Engineer: The target is an outer membrane protein beta-barrel domain-containing protein from Flavobacteriaceae.

Target sequence: MKKTIIKKGIILATIILSSISLKAQIKYGVQLHGTLNTASFTAETDTSPEKDWKFGYGGGLFAEITVSKAFYLRPSINYLQKGAKVAEDFVIEGGNTSTQESRVNLNYIEVPVVLIYNIGNTSSKWYVGVGPSFGYGISGKAEVFETTHIGSQTHTEFYDAKAFKNIEDGGAGFKRFDFGLNAVVGVHVLEKGMIQLGYIHGLSNIANKDDFQGNKYNNRSIMLTLGYRFK

Starting binder: MSSAAAFFENFLPLEVRIRNLEEMRDDLAEALENGEELSPEIYEAYLRAKEALETGDIKAINRAIQYRYLYRKWRARR

Folding the sequences together gives this model.
């Protein structure tokens, strides 16, 4: 039953993609992404935990639709990993220490729609682009590690919660929808390829206001992309 | 005032959040009994923890735990 539904979905997607590719001004292909991710938390500049960039990956399909001699539109559908890492140390009773490390892992279906400008007329290999990006969180996890050092002994407790599940149900309470702005610079290589550096600036606060006392969580991602056009 | 550490306190299980609030309430109550003056921010953290634990309201617990980073800083400086 489940395999039959998946096969029908694949067949439908194939039919749709084939129909689009019959237009003379459309190219399509595949892409792979390496990402570095963090978050912006309310305008706090600082006094507290160190934020760190979190590695992720992704990939997907894209189309390129010619708009004019210098411009084309590149819609994509991608799987992307986003998130953040945070650590903070504390001194506790008796001069002992405690470390809290927190990790957010978020898995998205992401649909950027980027307007691309070819630099230096139509013969240039370099391009830039900007456009909206629409994300939908399909799964994820918030993890907290607390490590306590008491004398020569070390004790670690681990907690996790599903990212997009409500706090009342034991989740982390993140919203699934994430709207952002994508900016890219890239180079066409080897006739059919591209290498691209991008930045997604999340404009949506994915934290539920009622549960986070007005604190905000906005995704920030830097992406390195390798793409290959079939046509 | 907010902080990234405060944000992650809500990711802990409810029983852990309650235990952490009880620790905060009890330590700050002891400091007050010993005549220690608390800053307005720390005193508010105490009152928020006390109210949340008395009512048992989940939203009050979620709000009160947001003050725990101030208590952790206060304790570290002592």
């Amino acid at each position: 039953m489940k395999k039959t539904i998946i096969k029908k979905g694949i067949i439908l997607a194939t039919i749709i993609l084939s129909s689009i590719s019959l237009k003379a001004q459309i190219k399509y292909g595949v892409q792979l992404h390496g990402t570095l991710n963090t978050a912006s938390f309310t305008a706090e500049t600082d006094t507290s935990p160190e934020k760190d960039w979190k590695f992720g990956y992704g990939g997907g399909l894209f189309a390129e639709i010619t708009v004019s001699k210098a411009f084309y539109l590149r819609p994509s559908i991608n799987y992307l990993q986003k998130g953040a890492k945070v650590a903070e140390d504390f001194v506790i009773e008796g001069g002992n220490t405690s470390t809290q490390e927190s990790r957010v892992n978020l898995n998205y279906i992401e649909v950027p729609v980027v307007l691309i400008y070819n630099i230096g007329n139509t013969s240039s290999k370099w391009y830039v682009g900007v456009g909206p990006s629409f994300g939908y969180g399909i799964s994820g996890k918030a993890e907290v590690f607390e490590t306590t050092h008491i004398g020569s002994q070390t004790h670690t407790e681990f907690y996790d919660a599903k990212a997009f599940k409500n706090i009342e149900d034991g989740g982390a309470g993140f919203k699934r929808f994430d709207f952002g702005l994508n900016a890219v610079v890239g180079v066409h290589v080897l006739e059919k390829g591209m290498i691209q550096l991008g930045y997604i600036h999340g404009l949506s606060n994915i934290a539920n206001k009622d549960d986070f006392q007005g604190n905000k969580y906005n995704n920030r991602s830097i992406m390195l992309t390798l793409g290959y056009r079939f046509k | 005032m907010s902080s990234a550490a405060a944000f992650f306190e809500n990711f802990l299980p409810l029983e852990v959040r309650i235990r952490n609030l009880e620790e905060m309430r009890d330590d700050l109550a002891e400091a007050l009994e010993n005549g220690e003056e608390l800053s307005p921010e720390i005193y508010e953290a105490y009152l928020r923890a006390k109210e949340a634990l008395e009512t048992g309201d989940i939203k009050a617990i979620n709000r009160a735990i947001q003050y725990r980073y101030l208590y952790r800083k206060w304790r570290a400086r002592r």

Analyst: Every structure and outcome here is computed, with no experimental confirmation.

Engineer: Round 1 is F7Y+F8Y. In the binder's first helix, F7 rests against target F41, F174, A207, F212 and Y217, and F8 against target F41, V86, S102 and V104. Is predicted binding an improvement or a regression over the start?

Analyst: A regression, with no reliable placement of the binder. This largely hydrophobic patch may bury hydroxyls poorly, though either mutation could be responsible.

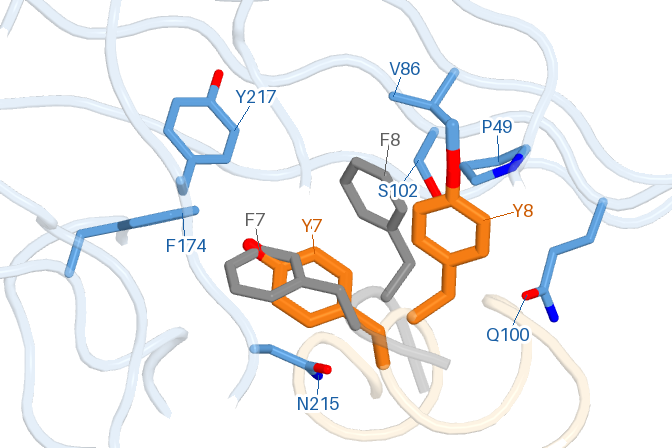
F7Y+F8Y near target V86, F174 and Y217, with old side chains gray, new ones orange and target residues blue. Throughout, dashed lines are the polar contacts of just the one model drawn; only those that persist from model to model count as bonds in the text.

Engineer: Round 2 pairs F7Y+R72K. Binder R72, in helix 4, touches target F90 and hydrogen-bonds to Q100. What's the predicted outcome?

Analyst: A reduction, again with an uncertain pose. The recurring F7Y is suspect, but lysine might also lose arginine's hydrogen bond.

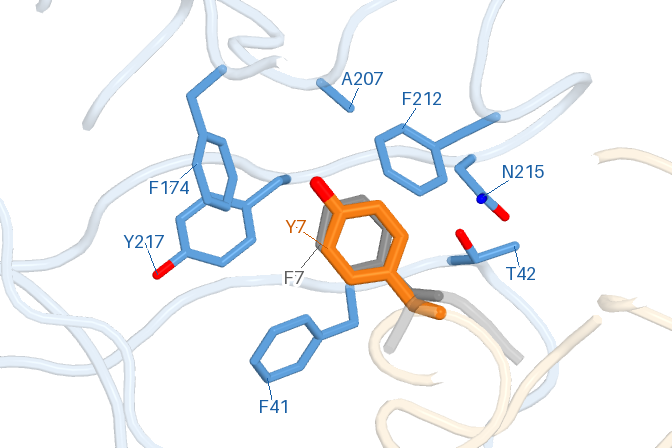
F7Y with target F41, F174 and F212.

Engineer: Round 3 takes binder R75, which leans on target I92 from helix 4. How would modelled binding shift with R75K?

Analyst: It would probably not shift. Lysine keeps the charge and only grazes target E93, suggesting the old contact matters little.

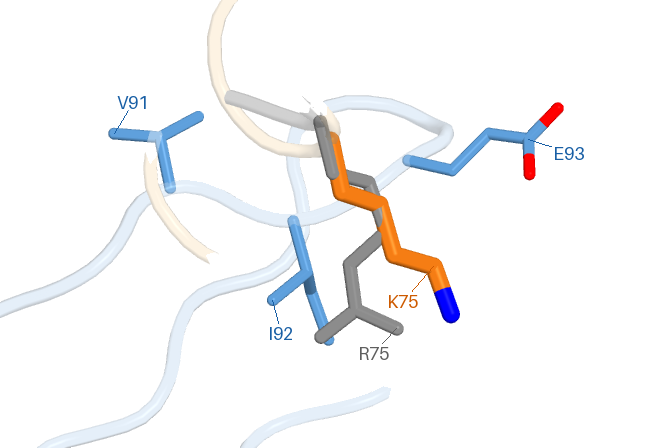
R75K with target V91, I92 and E93.

Engineer: Round 4 is N10F+V16L+R72L. Binder loop residue N10 touches target F212 and hydrogen-bonds to D211's backbone, while binder V16, in helix 2, meets target Y159. Is predicted binding stronger or weaker?

Analyst: Much weaker, without a trustworthy pose. Two hydrogen-bonding side chains disappear, which may contribute, but the mutations aren't separable.

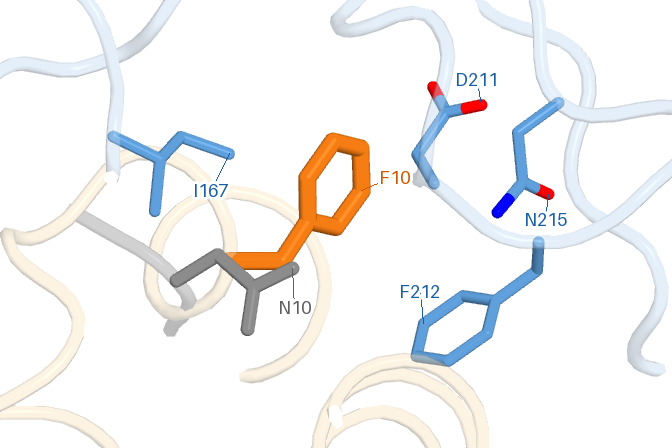
N10F with target I167, D211 and F212.

Engineer: Round 5 combines F11V+R72H+R75K. Binder F11, in the loop, contacts target A142, A172, F174 and F212. Does this compromise predicted recognition?

Analyst: No, recognition improves, making this the running best. V11 lies against target A142, V144 and Y159 through A161, H72 keeps target F90, and K75 brushes target V91. Binder N10 loses its hydrogen bond, while S2's backbone gains one to target E88. Valine may seat the loop better on the strands, but no mutation earns individual credit.

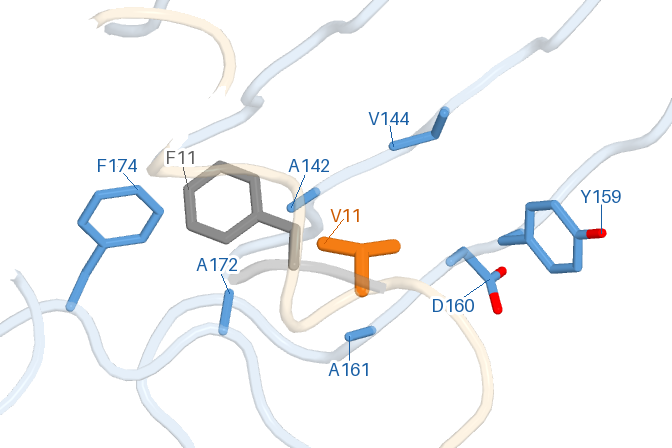
F11V with target A142, V144 and Y159.

Engineer: Round 6 is S3K. Binder S3 only skims target A43, D46 and N215. Is that a predicted improvement or regression?

Analyst: Neither; it performs on par and isn't kept. K3 meets target T42, and its backbone bonds to N215, but binder F7 and V11 lose contacts, perhaps cancelling the gain.

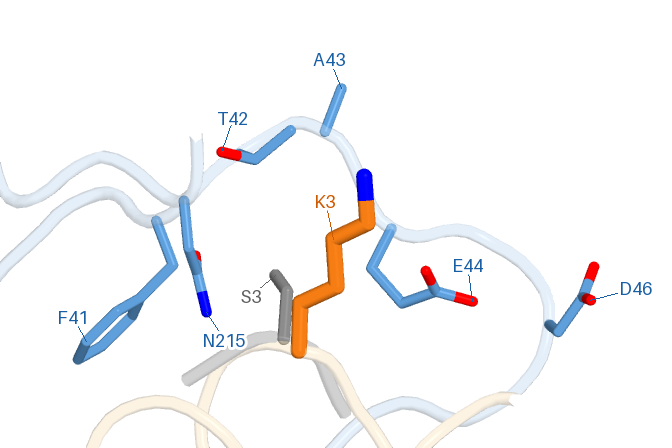
S3K with target T42, A43 and N215.

Engineer: In round 7, what's the computed outcome of L12P? Binder L12 sits in the loop against target Y159.

Analyst: An improvement, and it's carried forward. P12 still touches target Y159, and binder R63 gains a backbone hydrogen bond with target Q213. Proline restricts the backbone, so it may hold the loop in a suitable shape.

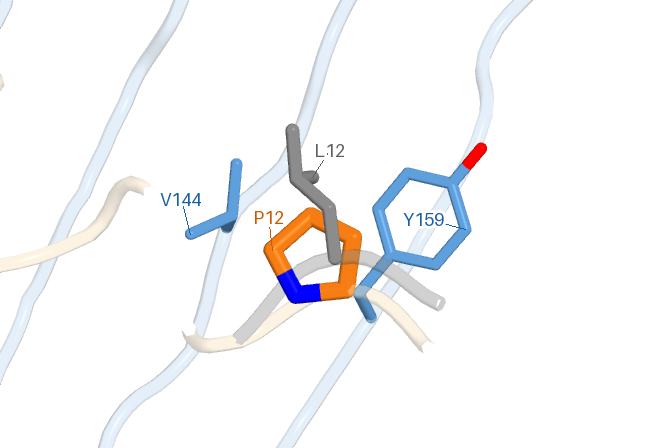
L12P with target V144 and Y159.

Engineer: Round 8 returns to binder N10, now against target I167. How would predicted binding shift with N10E?

Analyst: It would likely weaken sharply, and the pose becomes unreliable. A longer, charged side chain may fit poorly beside target I167 or be repelled by D211.

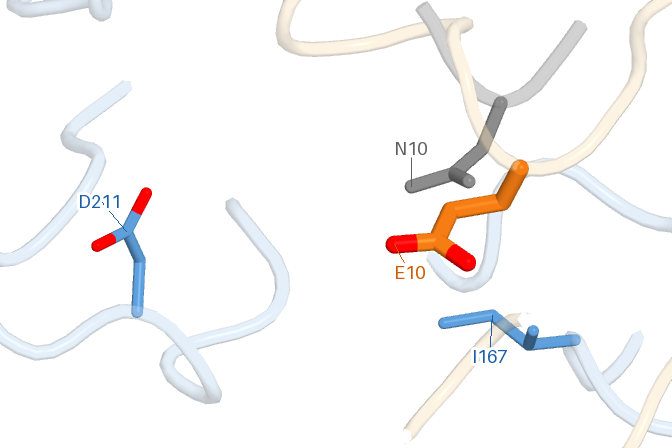
N10E with target I167 and D211.

Engineer: Round 9 is Y67Q. Binder Y67, in helix 4, touches target Q213. Stronger or weaker in the model?

Analyst: Neither; about equal, so tyrosine stays. Q67 has no lasting contact, but binder R48 hydrogen-bonds to target Q213, possibly compensating.

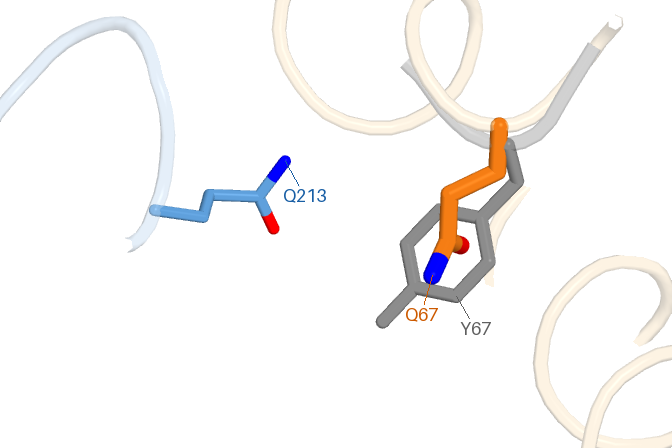
Y67Q with target Q213.

Engineer: Round 10 is F8M+H72L. Binder F8 now covers target S102, R103, V104, A142 and V144, and H72 meets target F90. Is modelled recognition compromised?

Analyst: Yes, it is. L72 retains target F90, while M8 keeps only target S102, V104 and V144. Flexible methionine may cover the strands less well than a flat ring, though losing histidine could also matter.

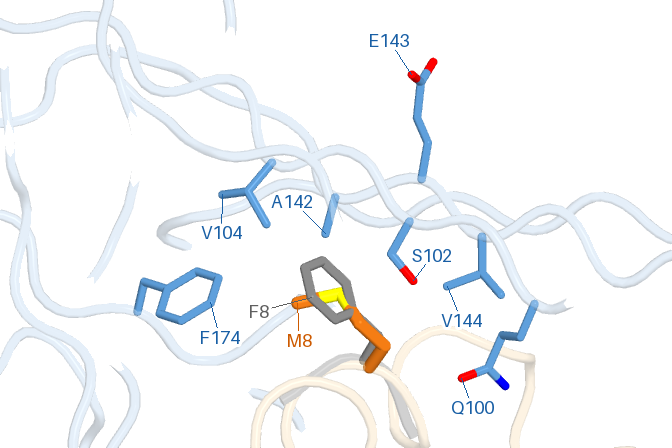
F8M with target S102, V104 and V144.

Engineer: Round 11 is E41F. Binder E41, in helix 3, hardly reaches target T45. A predicted improvement or regression?

Analyst: A large regression. The new phenylalanine finds no stable partner, and binder S2 and R63 lose backbone hydrogen bonds to target E88 and Q213. The local contacts don't explain so large a drop.

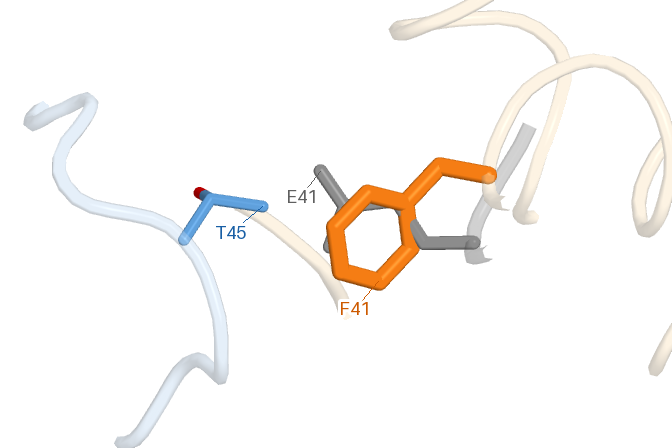
E41F with target T45.

Engineer: Round 12 is E9Y. Binder E9, in the loop, has no consistent target contact. What's the expected outcome?

Analyst: An improvement, giving a new running best. Y9 hydrogen-bonds to target E88 and rests on Q100. Binder H72 also bonds to target E88, and A5's backbone to target Q100, while binder S2 lets go of E88. Replacing an acid with a hydrogen-bond donor plausibly suits that acidic neighbor.

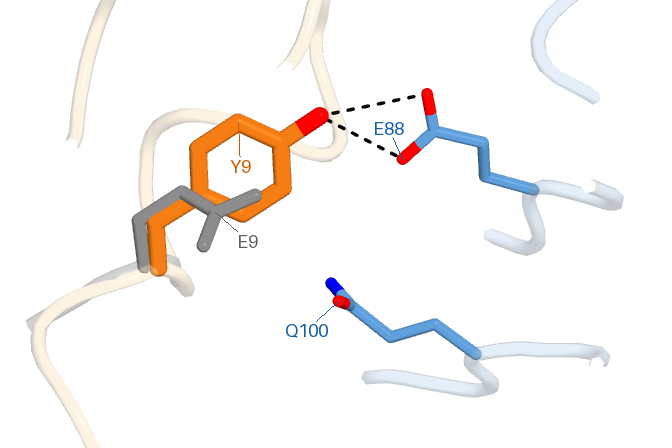
E9Y with target E88 and Q100.

Engineer: In round 13, how would predicted binding shift with S2I? Binder S2, near the N-terminus, touches target N215.

Analyst: It would probably not shift, so serine stays. I2 makes the same contact, and the extra bulk apparently adds little.

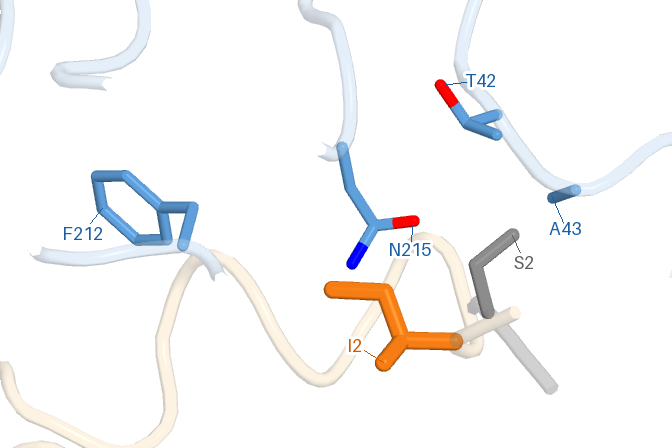
S2I with target T42 and N215.

Engineer: Round 14 is A5V+F7H+F8A, all in helix 1. Binder A5 touches target E88 and bonds through its backbone to Q100. Binder F7 sits among target F41, A207, F212 and N215 through Y217, and F8 spans target V86, S102 through V104, and A142. Stronger or weaker, as predicted?

Analyst: Far weaker, with no dependable pose. Losing both phenylalanines probably strips away the hydrophobic anchor, although valine could also disturb the helix.

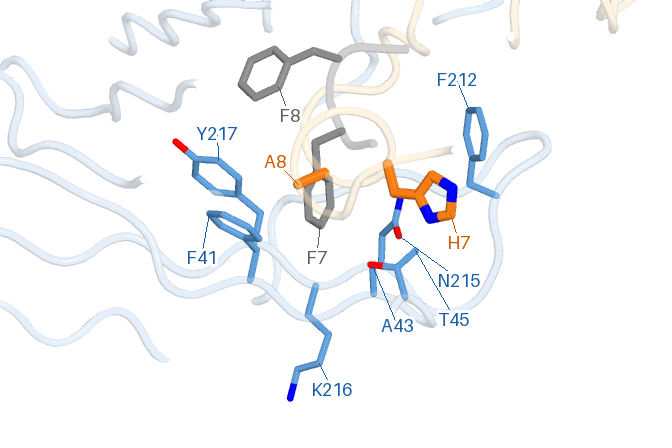
F7H+F8A with target F41, F212 and Y217.

Engineer: Round 15 is S2I+Y67F, where the old residues touch target N215 and Q213 respectively. Does it compromise predicted recognition?

Analyst: No, recognition improves, and both are kept. I2 adds a backbone hydrogen bond to target N215. F67 only grazes target Q213, while binder R63 now touches that residue and forms a backbone hydrogen bond with it. Since S2I alone changes little, Y67F probably contributes, alone or jointly, though its contacts don't show how.

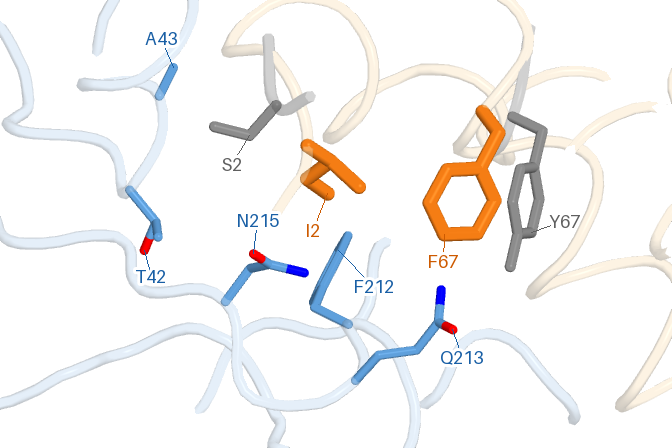
S2I+Y67F with target Q213 and N215.

Engineer: Which design is best overall?

Analyst: The one carrying S2I+E9Y+F11V+L12P+Y67F+R72H+R75K, predicted to bind far better than the start, with a confidently modelled interface.

Its sequence: MISAAAFFYNVPPLEVRIRNLEEMRDDLAEALENGEELSPEIYEAYLRAKEALETGDIKAINRAIQFRYLYHKWKARR

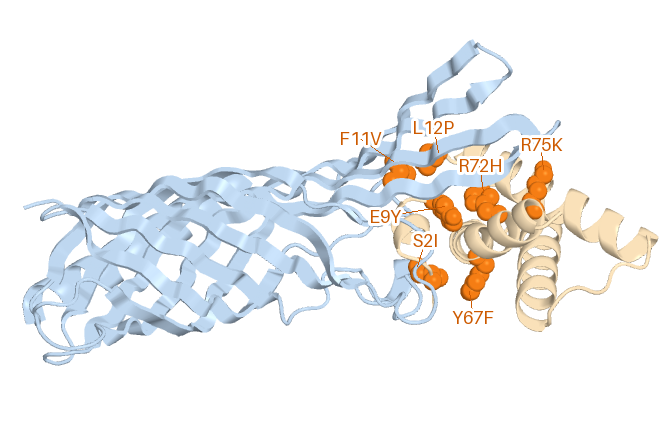
The whole final complex, with the target pale blue, the binder pale orange and side chains differing from the start as orange spheres.

Engineer: What does this target want from a binder?

Analyst: The predictions favor phenylalanines at binder positions 7 and 8, the first among target F41, F212 and Y217, the second across target V86, V104 and A142. Every variant replacing either fares worse, though always with multiple mutations.

In the binder's loop, they favor tyrosine at 9 for target E88, neutral asparagine at 10, and proline at 12 against target Y159. Valine at 11 by target V144 and histidine at 72 by target E88 and F90 belong to the best design, but arrive together. Binder positions 2, 3, 67 and 75 look more tolerant.

The predictions argue against acids at binder positions 9 and 10, phenylalanine at peripheral position 41, and probably polar or smaller replacements for the two anchoring rings.